# Substitutions in a minibinder against a DUF3019 domain-containing protein

The target was a DUF3019 domain-containing protein from an unclassified Thalassotalea.

Target sequence: MSLGLPITTTYRTTLLFSAVLVSHVAKAKSPEFIQAELTLTPSVCVMAAEQGNCQKQITMSLIGQLPERFCVFVEHQPQTRQCYVKHQAKQFNFPMVTEKTATILVEDTTRSLVIAKALFKVATYVGKRKKRRYGWSIF

Starting binder sequence: GKRYEFSVEREGNTVYLYIIEYEEEEEEDEEEEEEEEYEYTIRIDDVESEERMEYVLQFIQEFLKQR

In silico complex, binder last:
Amino acid sequence: MSLGLPITTTYRTTLLFSAVLVSHVAKAKSPEFIQAELTLTPSVCVMAAEQGNCQKQITMSLIGQLPERFCVFVEHQPQTRQCYVKHQAKQFNFPMVTEKTATILVEDTTRSLVIAKALFKVATYVGKRKKRRYGWSIF
Amino acid sequence: GKRYEFSVEREGNTVYLYIIEYEEEEEEDEEEEEEEEYEYTIRIDDVESEERMEYVLQFIQEFLKQR
């Protein structure tokens, strides 16, 4: 057993390998493995063109193969992250503020996998007021 | 009561939803009445093909809730 330092070698290799993997996964985008369906209510927002953004409290439902804990966030906006536990999945709330159509991601925190996603669509409107003072309103 | 007329028009990946809002006519003995009619245009960008009908209805519903 003069190779009796294999434990030390194995130990070092294991640590290096684990550290590198953890660091890269924590920094990079999580890979996707869709195993649940995220439903948004509402899934759309209509705002006046001059408004600037939509602010909605979205009621969410997540159904499928669920982890004990999951987090929801707007793609590319990690500051929007909100985390929940499995028993909340049937109905939970998420505060949404957005100027445009955005993708909402659900991440399994234990595996760092995106397990569901949904699109929150934003439309703008302009209103034209037609007044008919003397009543000719039909084209 | 109010009435709404809707029409949908697509140009490429953009959908326009036109909404005309009418005040429900009540008895107008006295005329003068003004039939106010409001026209709204909702622009929806980045629309993909077959699914637009479902979410167009969601946009209508959401717009009406705001009214």

All structures and outcomes described here came from computed predictions, and no affinity was measured.

1. The first mutant carried E39->D in the binder's third strand, where the glutamate had made a backbone hydrogen bond with target K128. The result was a large predicted gain, and D39 was kept. The binder shifted, leaving D39 only grazing K128, while binder F59 lost contact with target C45 and binder Q66 lost its hydrogen bond to target V46. These losses did not explain the improvement.

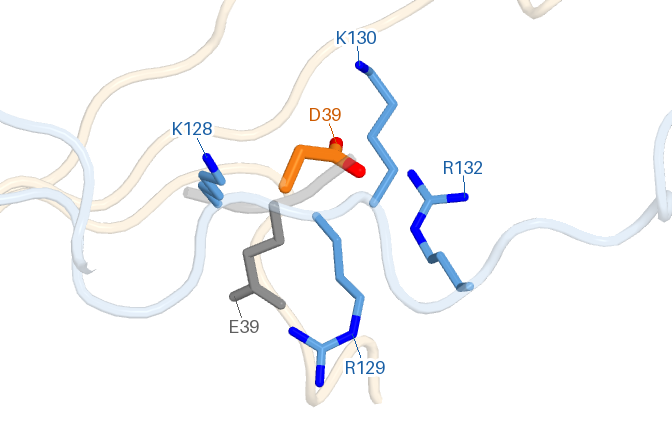
E39->D, with the old side chain in gray, the new one in orange and target K128, R129, K130 and R132 in blue. These views use one predicted model apiece and draw its polar contacts as dashes; the text goes by what most predictions agree on, which may be fewer bonds.

2. In the binder's helix, Q58->V replaced a glutamine that hydrogen-bonded to target S43 and lay against target V44. Computed binding went down sharply from the best design so far, so Q58 stayed. In a shifted pose, valine retained only the V44 contact. Its branched, nonpolar side chain may have suited neither the helix nor the nearby serine.

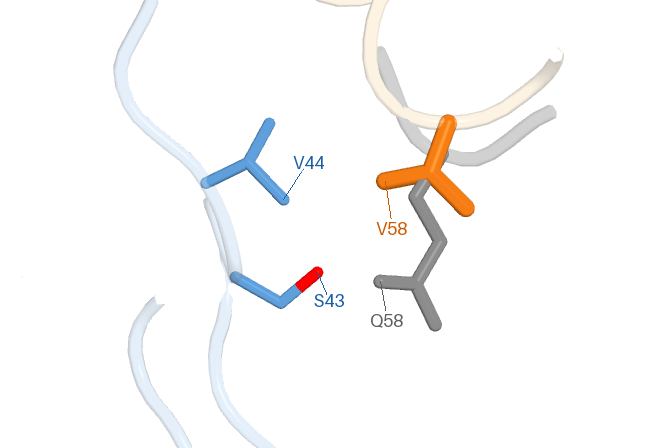
Q58->V beside target S43 and V44.

3. T41->I altered a third-strand residue that met target V126 through both packing and a backbone hydrogen bond. Predicted binding was essentially unchanged, and the mutant was set aside. Isoleucine made the same contacts, probably because both residues are β-branched and well suited to a strand.

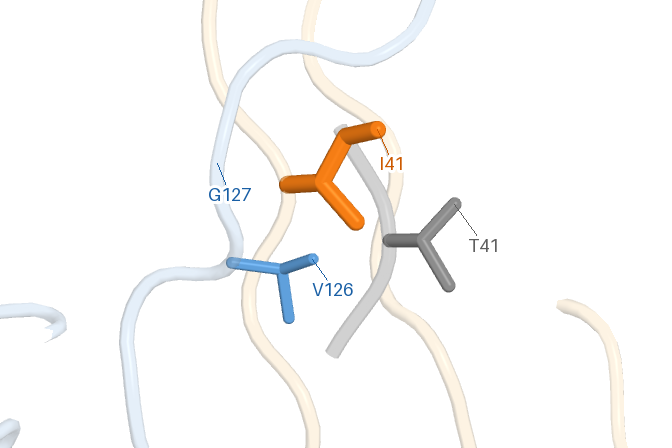
T41->I with target V126 and G127.

4. The helix substitution F63->M removed a ring that rested on target Y125. This mutant was a far poorer predicted binder and was dropped. It could not be placed reliably on the target, suggesting that flexible methionine was an inadequate substitute for an aromatic ring against the tyrosine.

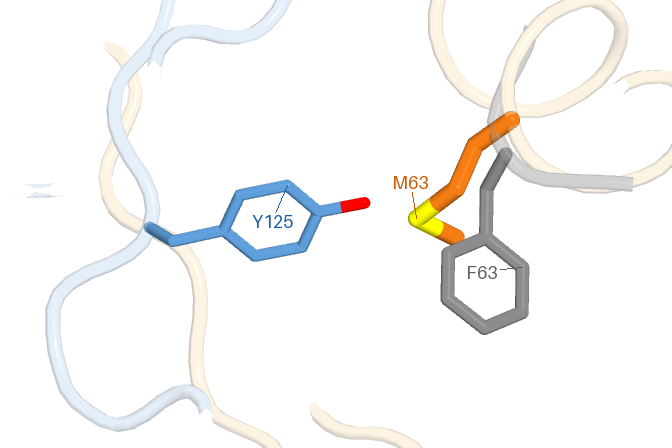
F63->M near target Y125, with the mutant overlaid on the earlier pose.

5. E26->D shortened a binder loop residue that had no lasting contact with the target. The substitution was predicted to be harmless but brought no gain, and it was not kept. Aspartate likewise stayed out of the interface. The pose shifted and binder F63 left target Y125, so that contact was apparently dispensable in some arrangements.

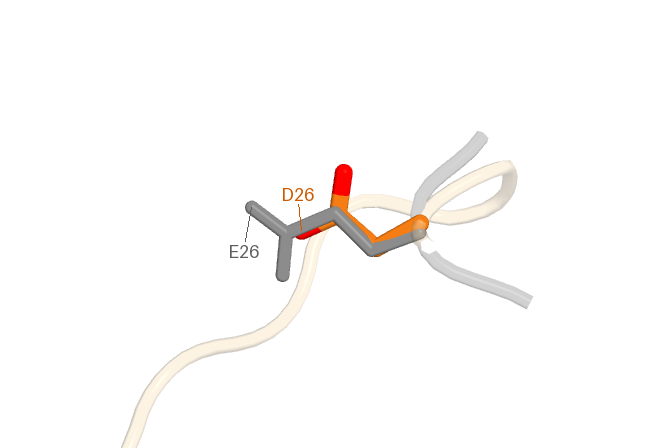
E26->D, with the old binder overlaid on the new pose and no target residue close enough to draw.

6. E35->Q neutralized a loop glutamate that only brushed target R132. Computed binding stayed about level, and E35 was retained. In a shifted pose, binder Q35 and E36 made backbone hydrogen bonds with target K131, which binder I20 also touched, and binder Y38 paired with the backbone of target R129. Extra contacts alone thus did not ensure a predicted gain.

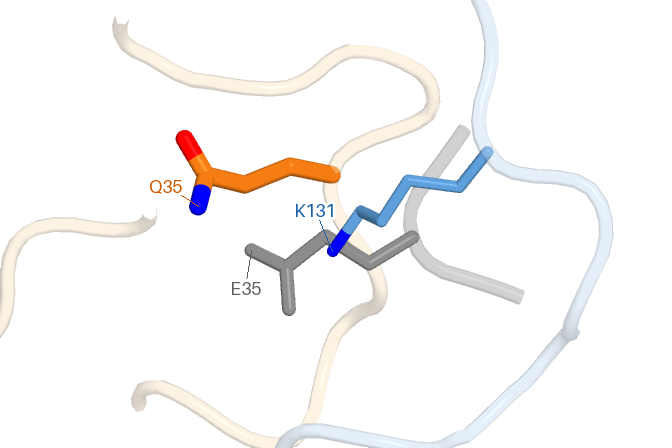
E35->Q and target K131, with the old binder overlaid on the new pose.

7. Y55->K exchanged a helix tyrosine lying against target L119 and K121. A large predicted loss followed, and the tyrosine was kept. No dependable model of the complex emerged. Lysine probably lacked the ring's broad packing surface, and it would have brought a positive charge near target K121.

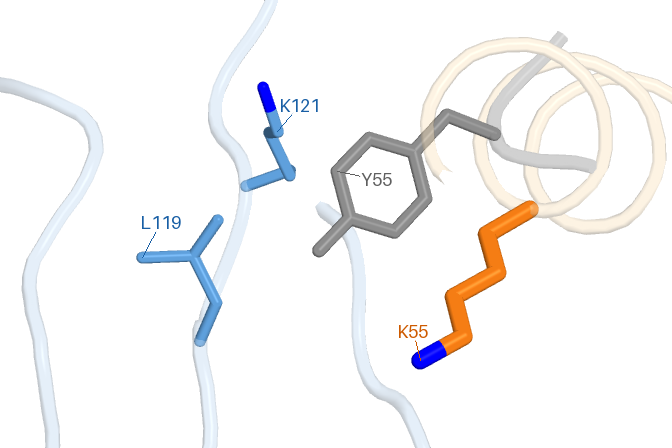
Y55->K near target L119 and K121, overlaid on the earlier pose.

8. This mutant combined Y38->P in a loop, Y40->F and T41->I in the third strand, and F59->A in the helix. Binder Y38 had grazed target R129, Y40 had rested on target Y125, T41 had paired with target V126, and F59 had covered target V44, V46 and K121 to A123. Predicted binding improved, making this the best design so far. P38 and F40 preserved the earlier contacts, I41 additionally reached target K128 and R129, and A59 only skimmed target V44 and V46. As the pose shifted, binder D45 and V47 engaged target K121, and binder Y55 met target V44. The smaller alanine may have let the binder settle differently, but no single substitution could be credited, and T41->I alone had been neutral.

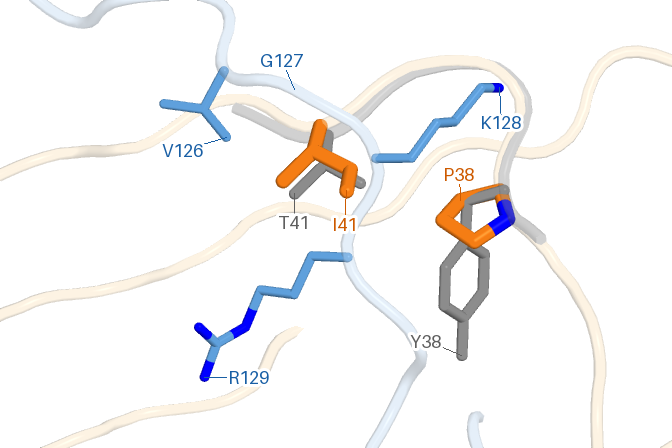
T41->I and Y38->P along target V126 to R129, with the old binder overlaid on the new pose.

9. Q58->E placed a charge at a helix position that now simply lay against target V44. Predicted binding was reduced, and glutamine remained. E58 kept that contact and added a hydrogen bond to target S43, while binder V47 left target K121. The cost of partly burying a charge may have outweighed the new bond.

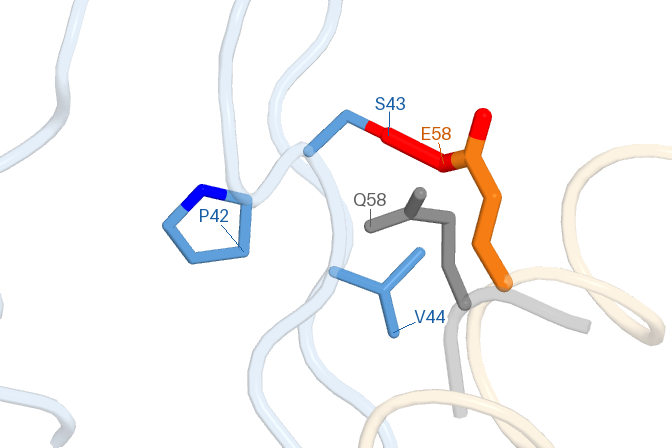
Q58->E beside target P42, S43 and V44.

10. E11->R in the first strand was combined with E33->G in a loop, I41->T and Y55->K. Binder E11 had formed salt bridges with target R129 and R132, whereas E33 had no stable partner. I41 had lain along target V126, K128 and R129, and Y55 against target V44 and K121. Together the substitutions were predicted to be very harmful, and none was kept. No reliable pose was found. Y55->K, already damaging alone, may have sufficed, although R11 could also have repelled the target's arginines.

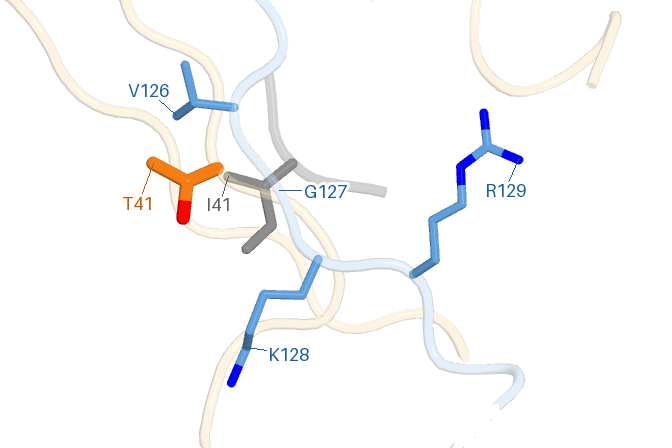
I41->T with target V126, G127, K128 and R129.

11. Another mutant joined I20->Q in the second strand to I42->F, R43->Q and D45->S in the third. Binder I20 had no persistent contact, while I42 touched target V46 and Y125. R43 paired with the backbone of target T124 and touched target V126, and D45 made a backbone hydrogen bond to target K121. Computed binding fell steeply, and the set was discarded. The complex could not be modelled with confidence. Phenylalanine might have crowded the paired strands, but its effect was not isolated.

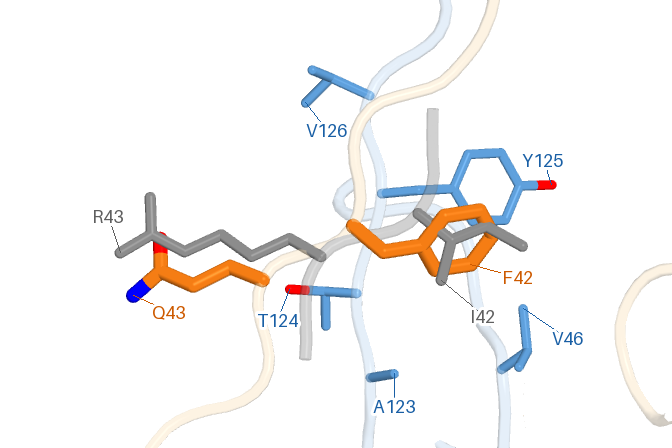
I42->F and R43->Q with target V46 and A123 to V126.

12. L64->I changed a helix residue that made no consistent contact with the target. The mutant was a poorer predicted binder and was not carried forward. I64 also stayed clear of the target, although the pose moved and binder E37 gained a salt bridge to target R129. The β-branched side chain may have disturbed the helix or its packing within the binder.

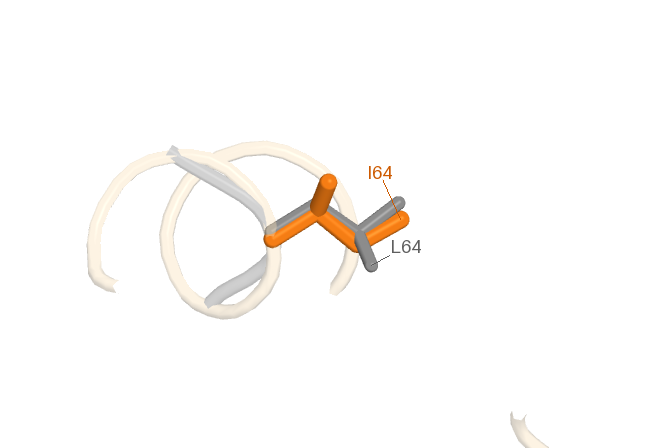
L64->I, with the old binder overlaid on the new pose and no target residue within drawing range.

13. Y55->K was tested alone in the best design so far, where the tyrosine contacted target V44 and K121. Predicted binding was greatly reduced, so Y55 again stayed. Lysine merely brushed target S43 and V44, and in the altered pose binder V47 left target K121 and binder Q58 left target V44. This supported the inference that the ring helped seat the helix.

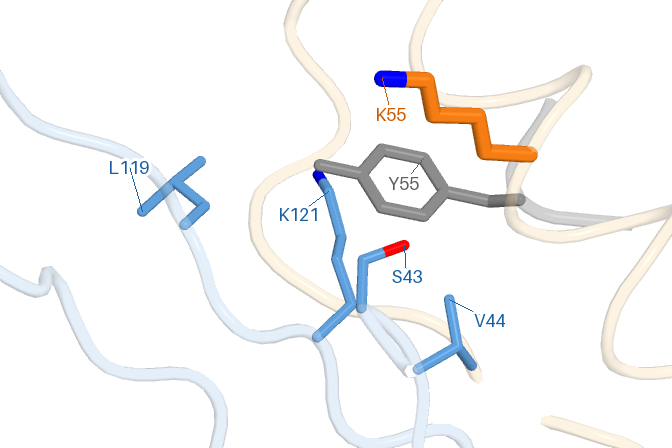
Y55->K among target S43, V44, L119 and K121.

14. In the second strand, L17->I replaced a leucine with no regular target partner. The outcome was a predicted loss, and leucine was retained. I17 found no partner either, but the binder moved. Among other changes, binder D39 gained a backbone bond with target K128, while I41 lost its packing against target V126 and Q66 its hydrogen bond to target Y125. Altered packing inside the binder may have spread to the interface.

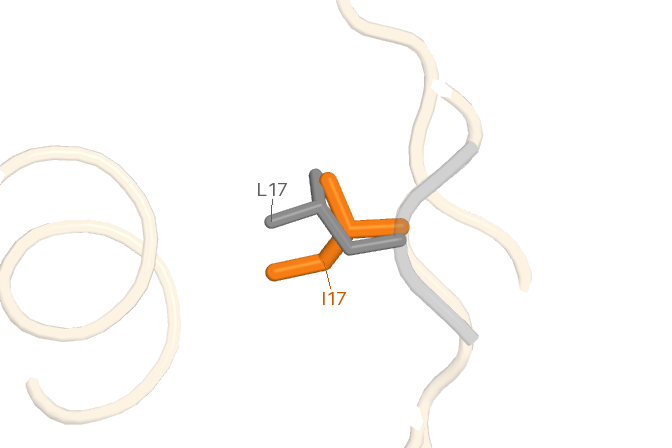
L17->I, with the old binder overlaid on the new pose and no target residue near enough to show.

15. E9->R in the first strand accompanied P38->R in the loop, I44->L in the third strand and E62->R in the helix. Binder E9 had formed a salt bridge with target R132, P38 had grazed target R129, and I44 had rested on target A123. E62 had touched target P42 and formed a salt bridge with target K56. Computed binding went far down, and the mutant was dropped. R9 and R38 had no stable contacts, L44 scarcely reached target A123, and R62 lay against target P42 and V44. Binder residues 45 to 47 also released target K121. Replacing acids with arginines opposite basic residues was a plausible cause, though the effects could not be separated.

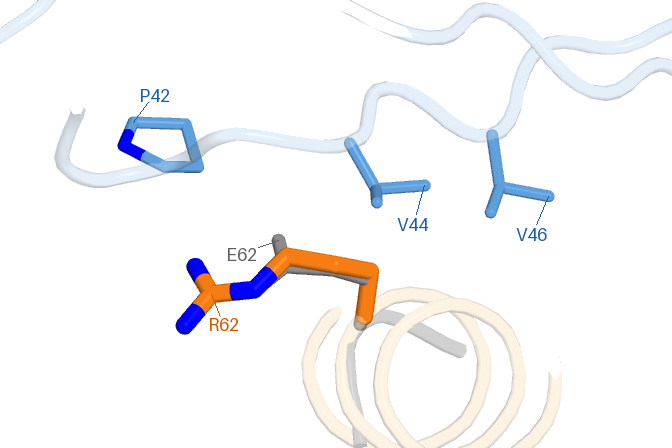
E62->R near target P42, V44 and V46, with the old binder overlaid on the new pose.

16. F6->A in the first strand was made with I42->T, R43->H and I44->F in the third. Binder F6 had lightly touched target S137, I42 had contacted target V46 and Y125, R43 target T124 and V126, and I44 target A123. The combination gave a large predicted loss and was not kept. No trustworthy pose remained. A polar residue at 42 and a bulky ring at 44 may have spoiled the strand's fit, or A6 may have weakened the binder's fold.

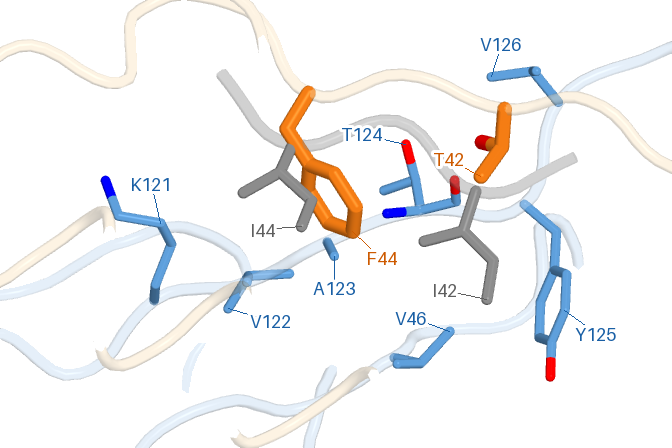
I42->T and I44->F with target V46 and K121 to V126, overlaid on the earlier pose.

The best design overall was mutant 8, which carried Y38->P, E39->D, Y40->F, T41->I and F59->A. It was a far better predicted binder than the starting design, and its interface was modelled with confidence.

Final binder sequence: GKRYEFSVEREGNTVYLYIIEYEEEEEEDEEEEEEEEPDFIIRIDDVESEERMEYVLQAIQEFLKQR

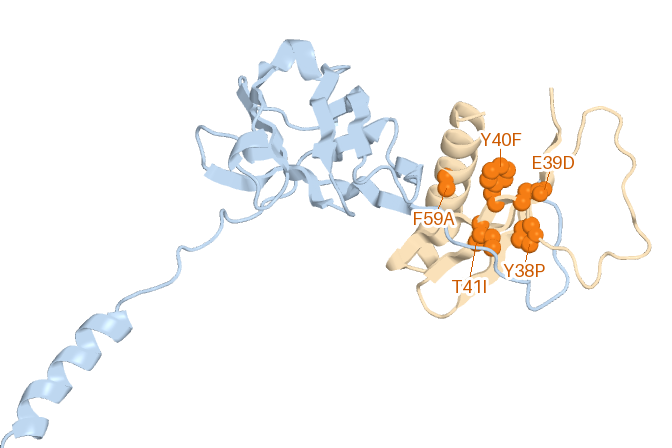
The final complex, with the target in pale blue, the binder in pale orange and side chains that differ from the start as orange spheres.

The predictions favored a binder whose third strand paired with the backbone of target T124 and V126 through positions 43 and 41. Nonpolar F40, I42 and I44 on that strand covered target Y125, V46 and A123, and binder residues 45 to 47 held target K121. On the binder's helix, the preferred residues were aromatic Y55 and F63 and neutral, polar Q58, while alanine sufficed at 59 alongside its companion substitutions. Acidic binder E9, E11 and E62 complemented target R132, R129 and K56, although none was tested alone. Aspartate was strongly preferred to glutamate at binder position 39, for reasons the contacts did not reveal.

In the binder, the predictions disfavored lysine at 55, methionine at 63, valine or glutamate at 58, and isoleucine at 17 or 64, even though those two positions lay outside the interface. They also argued against combined substitutions that reversed the acidic charges or replaced the isoleucines at 42 and 44.